Substitutions in a nanobody designed against phage tail protein GpE+E

The target was the phage tail protein GpE+E from Pseudomonadota, or possibly one domain of it. The site was a mostly helical surface that extended to the C-terminal end of the chain. All structures and binding outcomes described here came from a structure prediction model, and none was measured.

Target sequence: MSQTPKTVTIPLEEPILRGEQKIDQLTLRRPQAGELRGVRLAELTNGDVGAVLAVLPRISSPILTPTEAAELDPVDLAAATSEIIGFFMTKPQRQELEARKSSY

Starting nanobody: QVQLQESGGGLVQAGGSLRLSCAASGSSGSFLLMGWYRQAPGKQRELVAHSLLSLSTDYADSVKGRFTISRDNAKNTVYLQMNSLKPEDTAVYYCNAARLSGSGGFLDYWGQGTQVTVSS

Predicted structure:
């Protein structure tokens, strides 16, 4: 049993406005293979903006429109990109990353 | 192919400041890690600072409070502001960027290094 579905919630520095509704956070879930269709995985895992913007609407709660995703503040896009990349890290990659930190 | 180019090194008196820059070219997209290492003569290369995406930073204890890393992910550029410099900071400073490999592990890229010399 190697996987448990994961979600992460990020606060938005610039809330999304839908008329009177204000979205001030997004919950992102781990993409399934079907949600990666049409996306080059290598570009997504390197944080390509086009790849992130294609995937983000498919995995967000509330569900963003493609226009809302494309209009995200750059700080919020960077935060979302970070969390999406985290979904693809293997256990050895996490271990290597930790070893690069605080090696004192 | 990815290329890292450092700039901003030089000679400075103790107590002075320098700002290093490193721009990555030849690639689209972000790097998981961007950071700075240094190597003094006869010593092993050591971590100075690195930034994990835009959200997390880590510093060697010897530079905390004096050095600040920042990055501009849109430009694939990382900066190191070095204040209150000491002669012990004299070293070649190397830029590093790292990505997840599709086959596991990391792909690391290194700059050629820039000399920082701090005189007493």
């Amino acid at each position: 049993m190697s996987q448990t579905p994961k979600t992460v919630t990020i606060p938005l520095e610039e809330p999304i406005l839908r008329g009177e509704q204000k979205i001030d956070q997004l919950t992102l879930r781990r993409p399934q293979a079907g949600e990666l269709r049409g996306v080059r995985l290598a570009e997504l895992t390197n944080g390509d903006v086009g790849a992130v913007l294609a995937v983000l609407p498919r995995i967000s709660s509330p569900i963003l429109t493609p226009t809302e995703a494309a209009e995200l503040d750059p700080v919020d896009l960077a935060a979302a990109t970070s969390e999406i990349i985290g979904f693809f890290m293997t256990k050895p990659q996490r271990q290597e990353l930790e070893a690069r930190k605080s090696s004192y | 192919q990815v290329q890292l180019q450092e700039s901003g090194g030089g000679l400075v008196q103790a107590g002075g400041s320098l700002r290093l820059s490193c721009a990555a070219s030849g690639s689209s997209g972000s790097f998981l890690l961007m950071g700075w290492y240094r190597q003094a003569p006869g010593k092993q290369r050591e971590l100075v600072a690195h930034s994990l995406l835009s959200l997390s930073t880590d510093y060697a204890d010897s530079v905390k409070g004096r050095f600040t890393i920042s990055r501009d992910n849109a430009k694939n550029t990382v900066y190191l502001q070095m204040n209150s410099l000491k002669p012990e900071d004299t070293a070649v400073y190397y830029c590093n960027a790292a990505r997840l490999s599709g086959s596991g592990g990391f792909l690391d890229y290194w700059g050629q290094g820039t000399q920082v010399t701090v005189s007493s």

Numbering is sequential along each chain and follows no antibody scheme. At the start, the binder's Leu33 and His50 lay against the target's Leu97, Arg100 and Lys101, while CDR3 gathered around the target's Gln93. Each mutant was made from the running best and compared with it, and all substitutions were in the binder.

1. S54D and D58N, both in CDR2, left predicted binding about the same. Position 54 had no steady contact before or after. The binder's Asp58 had hydrogen-bonded to the backbone of target Ser102, and Asn58 bonded to that of target Lys101 instead, apparently an even trade. The starting design remained the running best.

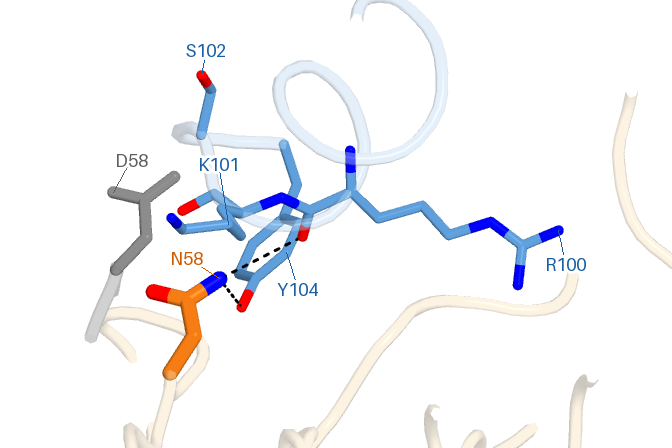
D58N near target Arg100, Lys101, Ser102 and Tyr104, with the old side chain gray, the new one orange and target residues blue. In every panel, a dashed line is a polar contact in that particular model; the text goes by what most predictions agree on, which may be fewer bonds.

2. S28P in CDR1 and G105T in CDR3 gave a better predicted binder. Pro28 only grazed target Glu43, and Thr105 lost the glycine's backbone hydrogen bond to target Gln93, which the binder's Gly104 now supplied. The binder's Arg99 gained a salt bridge to target Glu43, and its Asp108 was no longer close to the like-charged target Glu96. These indirect changes may explain the gain. Both substitutions were carried forward.

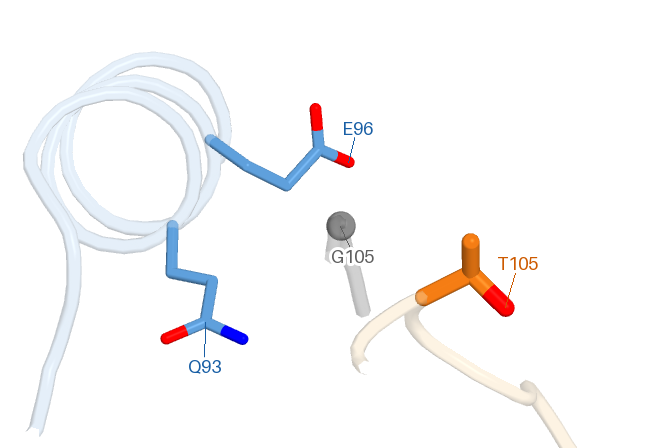
G105T beside target Gln93 and Glu96.

3. With P28H, L100Q and F106H, the nanobody was far less likely to bind, by the model, and could not be placed reliably. The binder's Leu100 had rested against target Thr45 and Gln93, and its Phe106 against target Gln93, Glu96, Leu97 and Arg100. Making both more polar plausibly weakened that packing, though P28H may also have contributed.

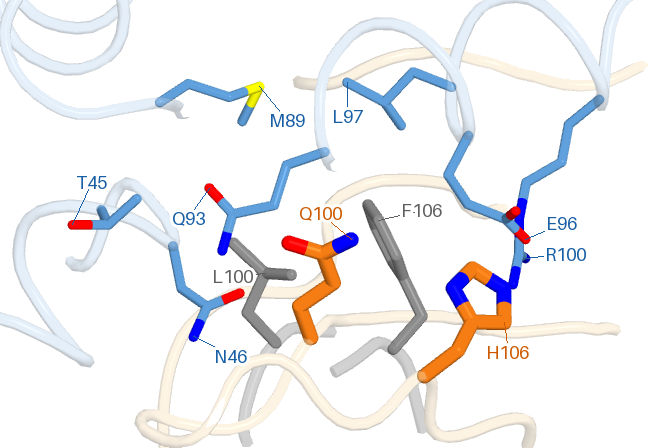
L100Q and F106H laid onto the earlier design's pose, near target Asn46, Gln93, Leu97 and Arg100.

4. The D58Y and R99Y mutant was expected to be a weaker binder. Tyr58 kept contact with target Lys101 but lost the aspartate's hydrogen bonds to target Ser102. Tyr99, being uncharged, could not keep the salt bridge to target Glu43 and only brushed target Asn46. The pose shifted, and the lost polar contacts were a likely cost.

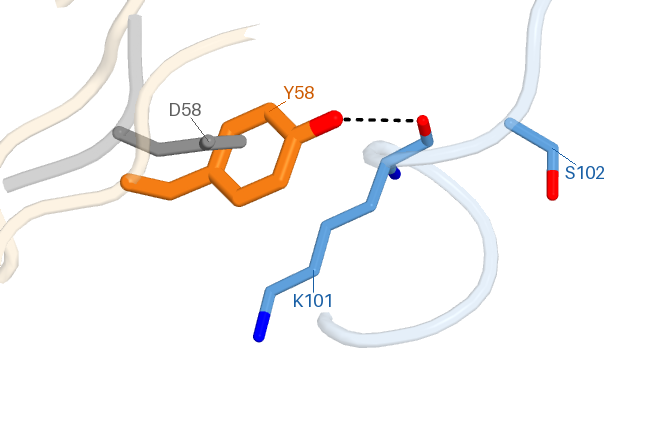
D58Y beside target Lys101 and Ser102.

5. Pairing D58Y with T105G produced a poorer predicted binder. Tyr58 hydrogen-bonded to the backbone of target Lys101, and the restored Gly105 bonded to target Gln93. However, the pose shifted, and the binder lost Arg99's salt bridge to target Glu43 and Leu100's backbone bond to target Asn46. The new bonds apparently did not cover the losses.

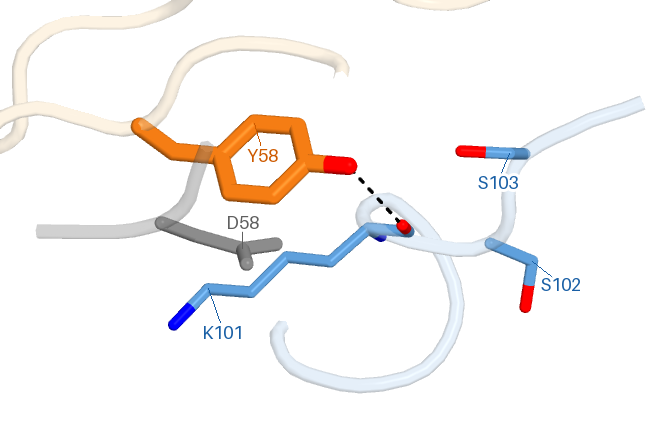
D58Y with target Lys101, Ser102 and Ser103.

6. S30D, L55P and R99S made binding much less likely, by the model, which found no convincing arrangement for the complex. The binder's Ser30 had touched target Asp48, so an aspartate there risked repulsion. Proline replaced a leucine that had lain against target Ala78 and Ser82, and serine removed the charge paired with target Glu43. Any of these could have mattered.

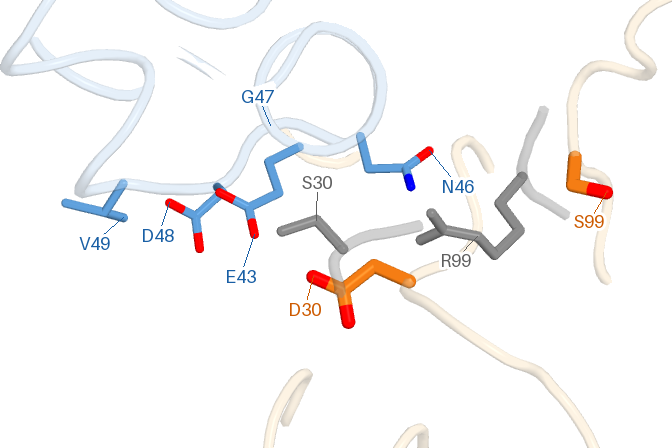
S30D and R99S near target Glu43, Asn46 and Asp48.

7. Y59Q with F106D was expected to be a far weaker binder, and its placement was uncertain. The binder's Tyr59 had bonded to target Ser102 through its backbone, which glutamine could in principle also do. F106D was therefore the likelier culprit, since it swapped a large ring for a negative charge near target Glu96 and Leu97.

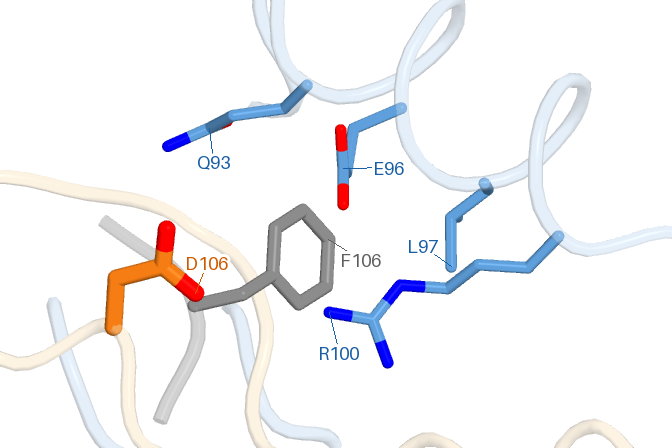
F106D laid onto the earlier design's pose, among target Gln93, Glu96, Leu97 and Arg100.

8. R99F and L100H resulted in a much poorer predicted binder, with no dependable pose. Phenylalanine could not replace arginine's salt bridge to target Glu43, and histidine put a polar ring where leucine had met target Thr45 and Gln93. Changing both neighbors may have unsettled this part of CDR3.

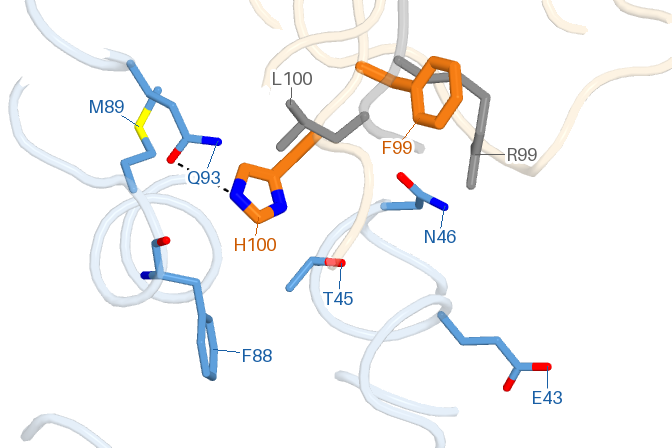
R99F and L100H near target Glu43, Thr45, Asn46 and Gln93.

9. After S30F and R99K, the model rated binding far less likely and gave no trustworthy pose. Lysine kept the positive charge that had paired with target Glu43, although with less reach. Phenylalanine added considerable bulk where serine had sat against target Asp48. Crowding there was a reasonable, unconfirmed explanation.

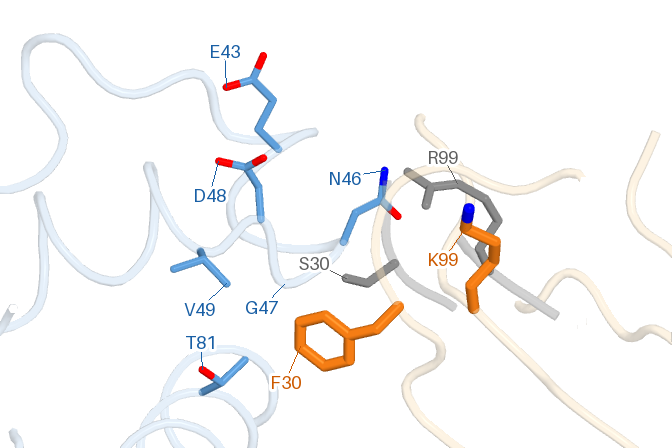
S30F and R99K near target Glu43, Asn46 and Asp48.

10. L55R with T105G was expected to be a stronger binder. Arg55 gave up leucine's contacts with target Ala78 and Ser82 and only skimmed target Val75, while Gly105 bonded to target Gln93 again. The binder's Ser30 gained a backbone-to-backbone hydrogen bond with target Asn46, and its Leu32 and Leu53 met target Ile85 and Thr81, respectively. The salt bridge to target Glu43 disappeared, so it was evidently dispensable. The gain seemed to come from this rearrangement more than from arginine's own contact. This mutant became the running best.

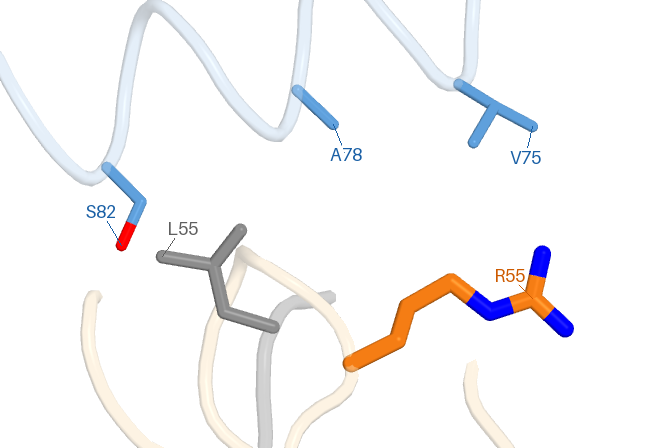
L55R near target Val75, Ala78 and Ser82.

11. L32F, R99K and L100P were about as likely to bind as the running best, by the model. Phe32 kept leucine's contacts with target Ile85 and Met89 and added target Ser82 and Leu97. Lys99 hydrogen-bonded to target Asn46, and Pro100 stayed against target Ile85 and Met89. Retaining nonpolar cover on that patch probably made the changes tolerable, but they were not carried forward.

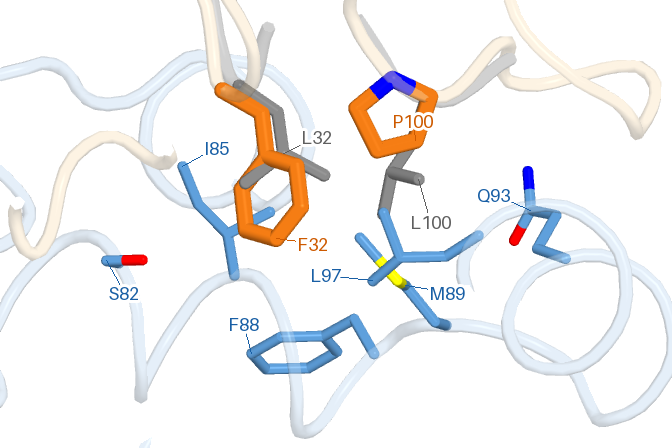
L32F and L100P with target Ile85, Phe88, Met89 and Leu97.

12. Combining L32F, D58Y and G102L yielded a better predicted binder. Phe32 stayed on target Ile85 and Met89, and Tyr58 added a hydrogen bond to the backbone of target Lys101. The binder's Gly102 had lacked a steady partner, whereas Leu102 reached target Leu41 and Ala42. Its Leu100 also gained target Phe88, and its Ser54 made a backbone bond to target Ser82. Broader hydrophobic burial was a plausible cause, though no substitution was tested alone. All three were kept, including the tyrosine seen in the unfavorable mutants 4 and 5.

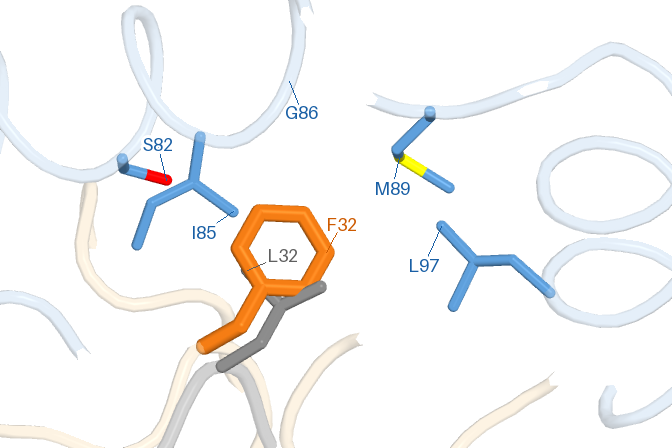
L32F near target Ser82, Ile85, Met89 and Leu97.

13. G29E and F106L left the nanobody far less likely to bind, by the model. The binder's Gly29 had lightly touched target Asn46 and Gly47, while Glu29 sat against the like-charged target Asp48. Leu106 contacted target Glu96 and Arg100 but left target Gln93. The binder's Leu100 and Leu102 also lost target Phe88 and Leu41, respectively. Repulsion and a loosened CDR3 may both have contributed.

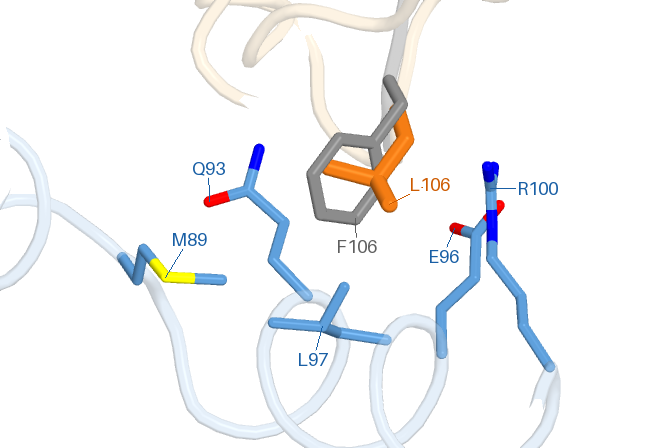
F106L among target Gln93, Glu96, Leu97 and Arg100.

14. A weaker binder was expected from S54F and N96E. Phe54 lay against target Ala78 and Thr81 but lost serine's backbone bond to target Ser82. The binder's Glu96 formed a salt bridge with target Arg100, which asparagine had only grazed. Meanwhile, the binder's Ser30 lost its bond to target Asn46, and its Leu33 left target Leu97 and Arg100. The added contacts seemingly came at the expense of more useful ones.

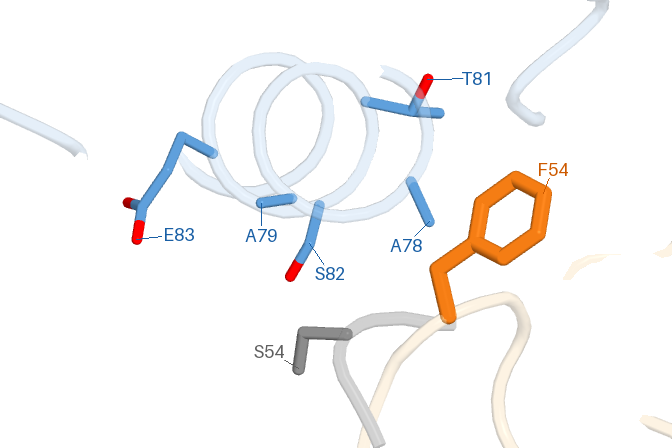
S54F beside target Ala78, Thr81 and Ser82.

15. The H50W and S54E mutant was a much poorer predicted binder. Trp50 extended histidine's contact with target Lys101 to target Leu97 and Arg100, but the binder's Leu33 and Leu47 both lost that arginine. Glu54 dropped the backbone bond to target Ser82, and the binder's Leu53 lost target Thr81. The larger side chains may have displaced their neighbors.

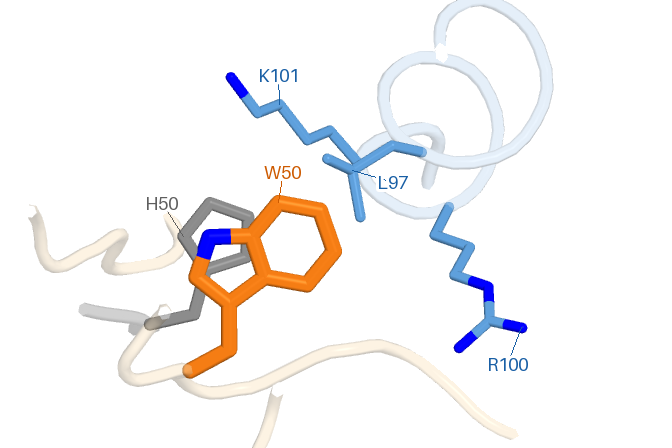
H50W with target Leu97, Arg100 and Lys101.

16. F32M and Y58D made binding far less likely, by the model. Met32 held target Ile85 but lost target Met89. Asp58 still touched target Lys101 without tyrosine's hydrogen bond, and the binder's Leu47 lost target Arg100. Aspartate had served in earlier running bests, so its suitability probably depended on context. These modest contact changes did not fully explain so large a drop.

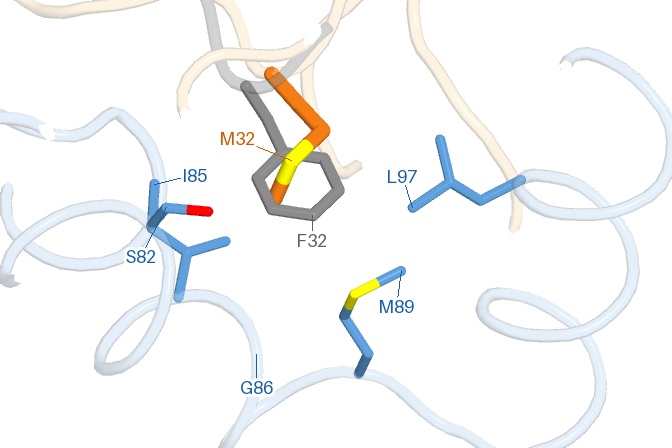
F32M near target Ile85, Met89 and Leu97.

17. G29L with G105P was expected to be a weaker binder. Leu29 lost glycine's light touch on target Asn46 and Gly47. Pro105, which has no backbone NH and restricts loop shape, lost the bond to target Gln93. The pose shifted, taking the binder's Phe32 off target Ile85 and Met89 and breaking its Ser30 bond to target Asn46. Since threonine at 105 had been tolerated, this wider disruption probably mattered more than the Gln93 bond alone.

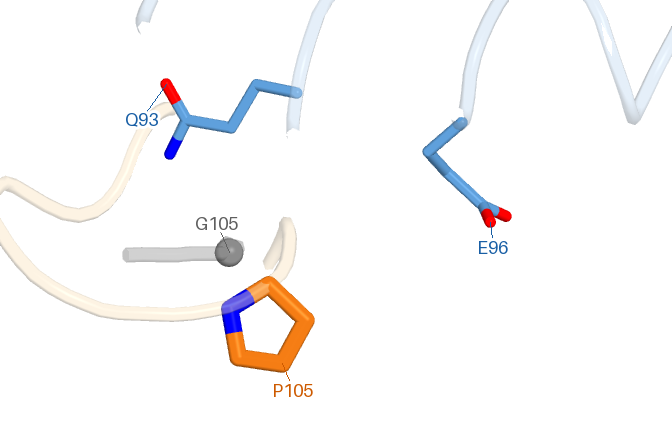
G105P beside target Gln93 and Glu96.

The overall best was mutant 12, which differed from the start by S28P, L32F, L55R, D58Y and G102L. It was a far better predicted binder than the starting nanobody, although confidence in its interface was only moderate.

Final nanobody: QVQLQESGGGLVQAGGSLRLSCAASGSPGSFFLMGWYRQAPGKQRELVAHSLLSRSTYYADSVKGRFTISRDNAKNTVYLQMNSLKPEDTAVYYCNAARLSLSGGFLDYWGQGTQVTVSS

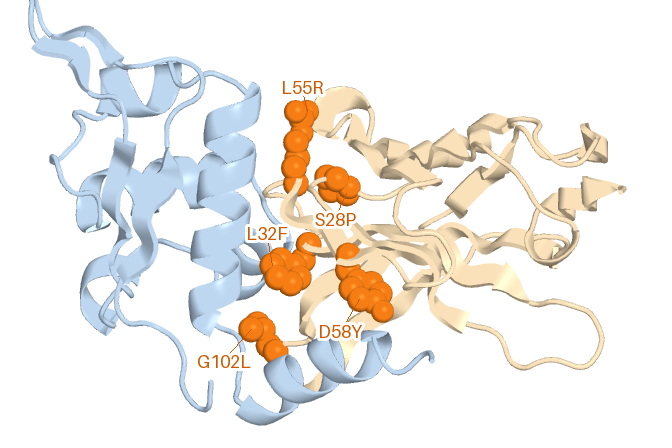
The final complex, with the target pale blue, the binder pale orange and side chains that differ from the start as orange spheres.

For this target, the predictions favored nonpolar cover on its hydrophobic residues. Binder Phe32 and Leu100 covered target Ile85 and Met89, with Leu100 also reaching target Phe88, and binder Leu102 met target Leu41 and Ala42. Toward the target's C-terminus, binder Leu33, Leu47, His50 and Tyr58 lay along target Leu97, Arg100 and Lys101, while binder Asp108 paired with the arginine. Phenylalanine was preferred at binder position 106, against target Gln93 and Glu96, as every mutant replacing it fared far worse.

The predictions also favored small residues where the backbone made the hydrogen bonds: binder Ser30 to target Asn46, Ser54 to target Ser82, and Ser101 and Gly105 to target Gln93. They disfavored acidic or bulky side chains at binder positions 29 and 30, near target Asp48, as well as larger ones at 50 and 54 and polar ones at 100. Because substitutions always came in groups, these preferences were inferences, and an added contact was no guarantee of better predicted binding when neighboring ones were lost.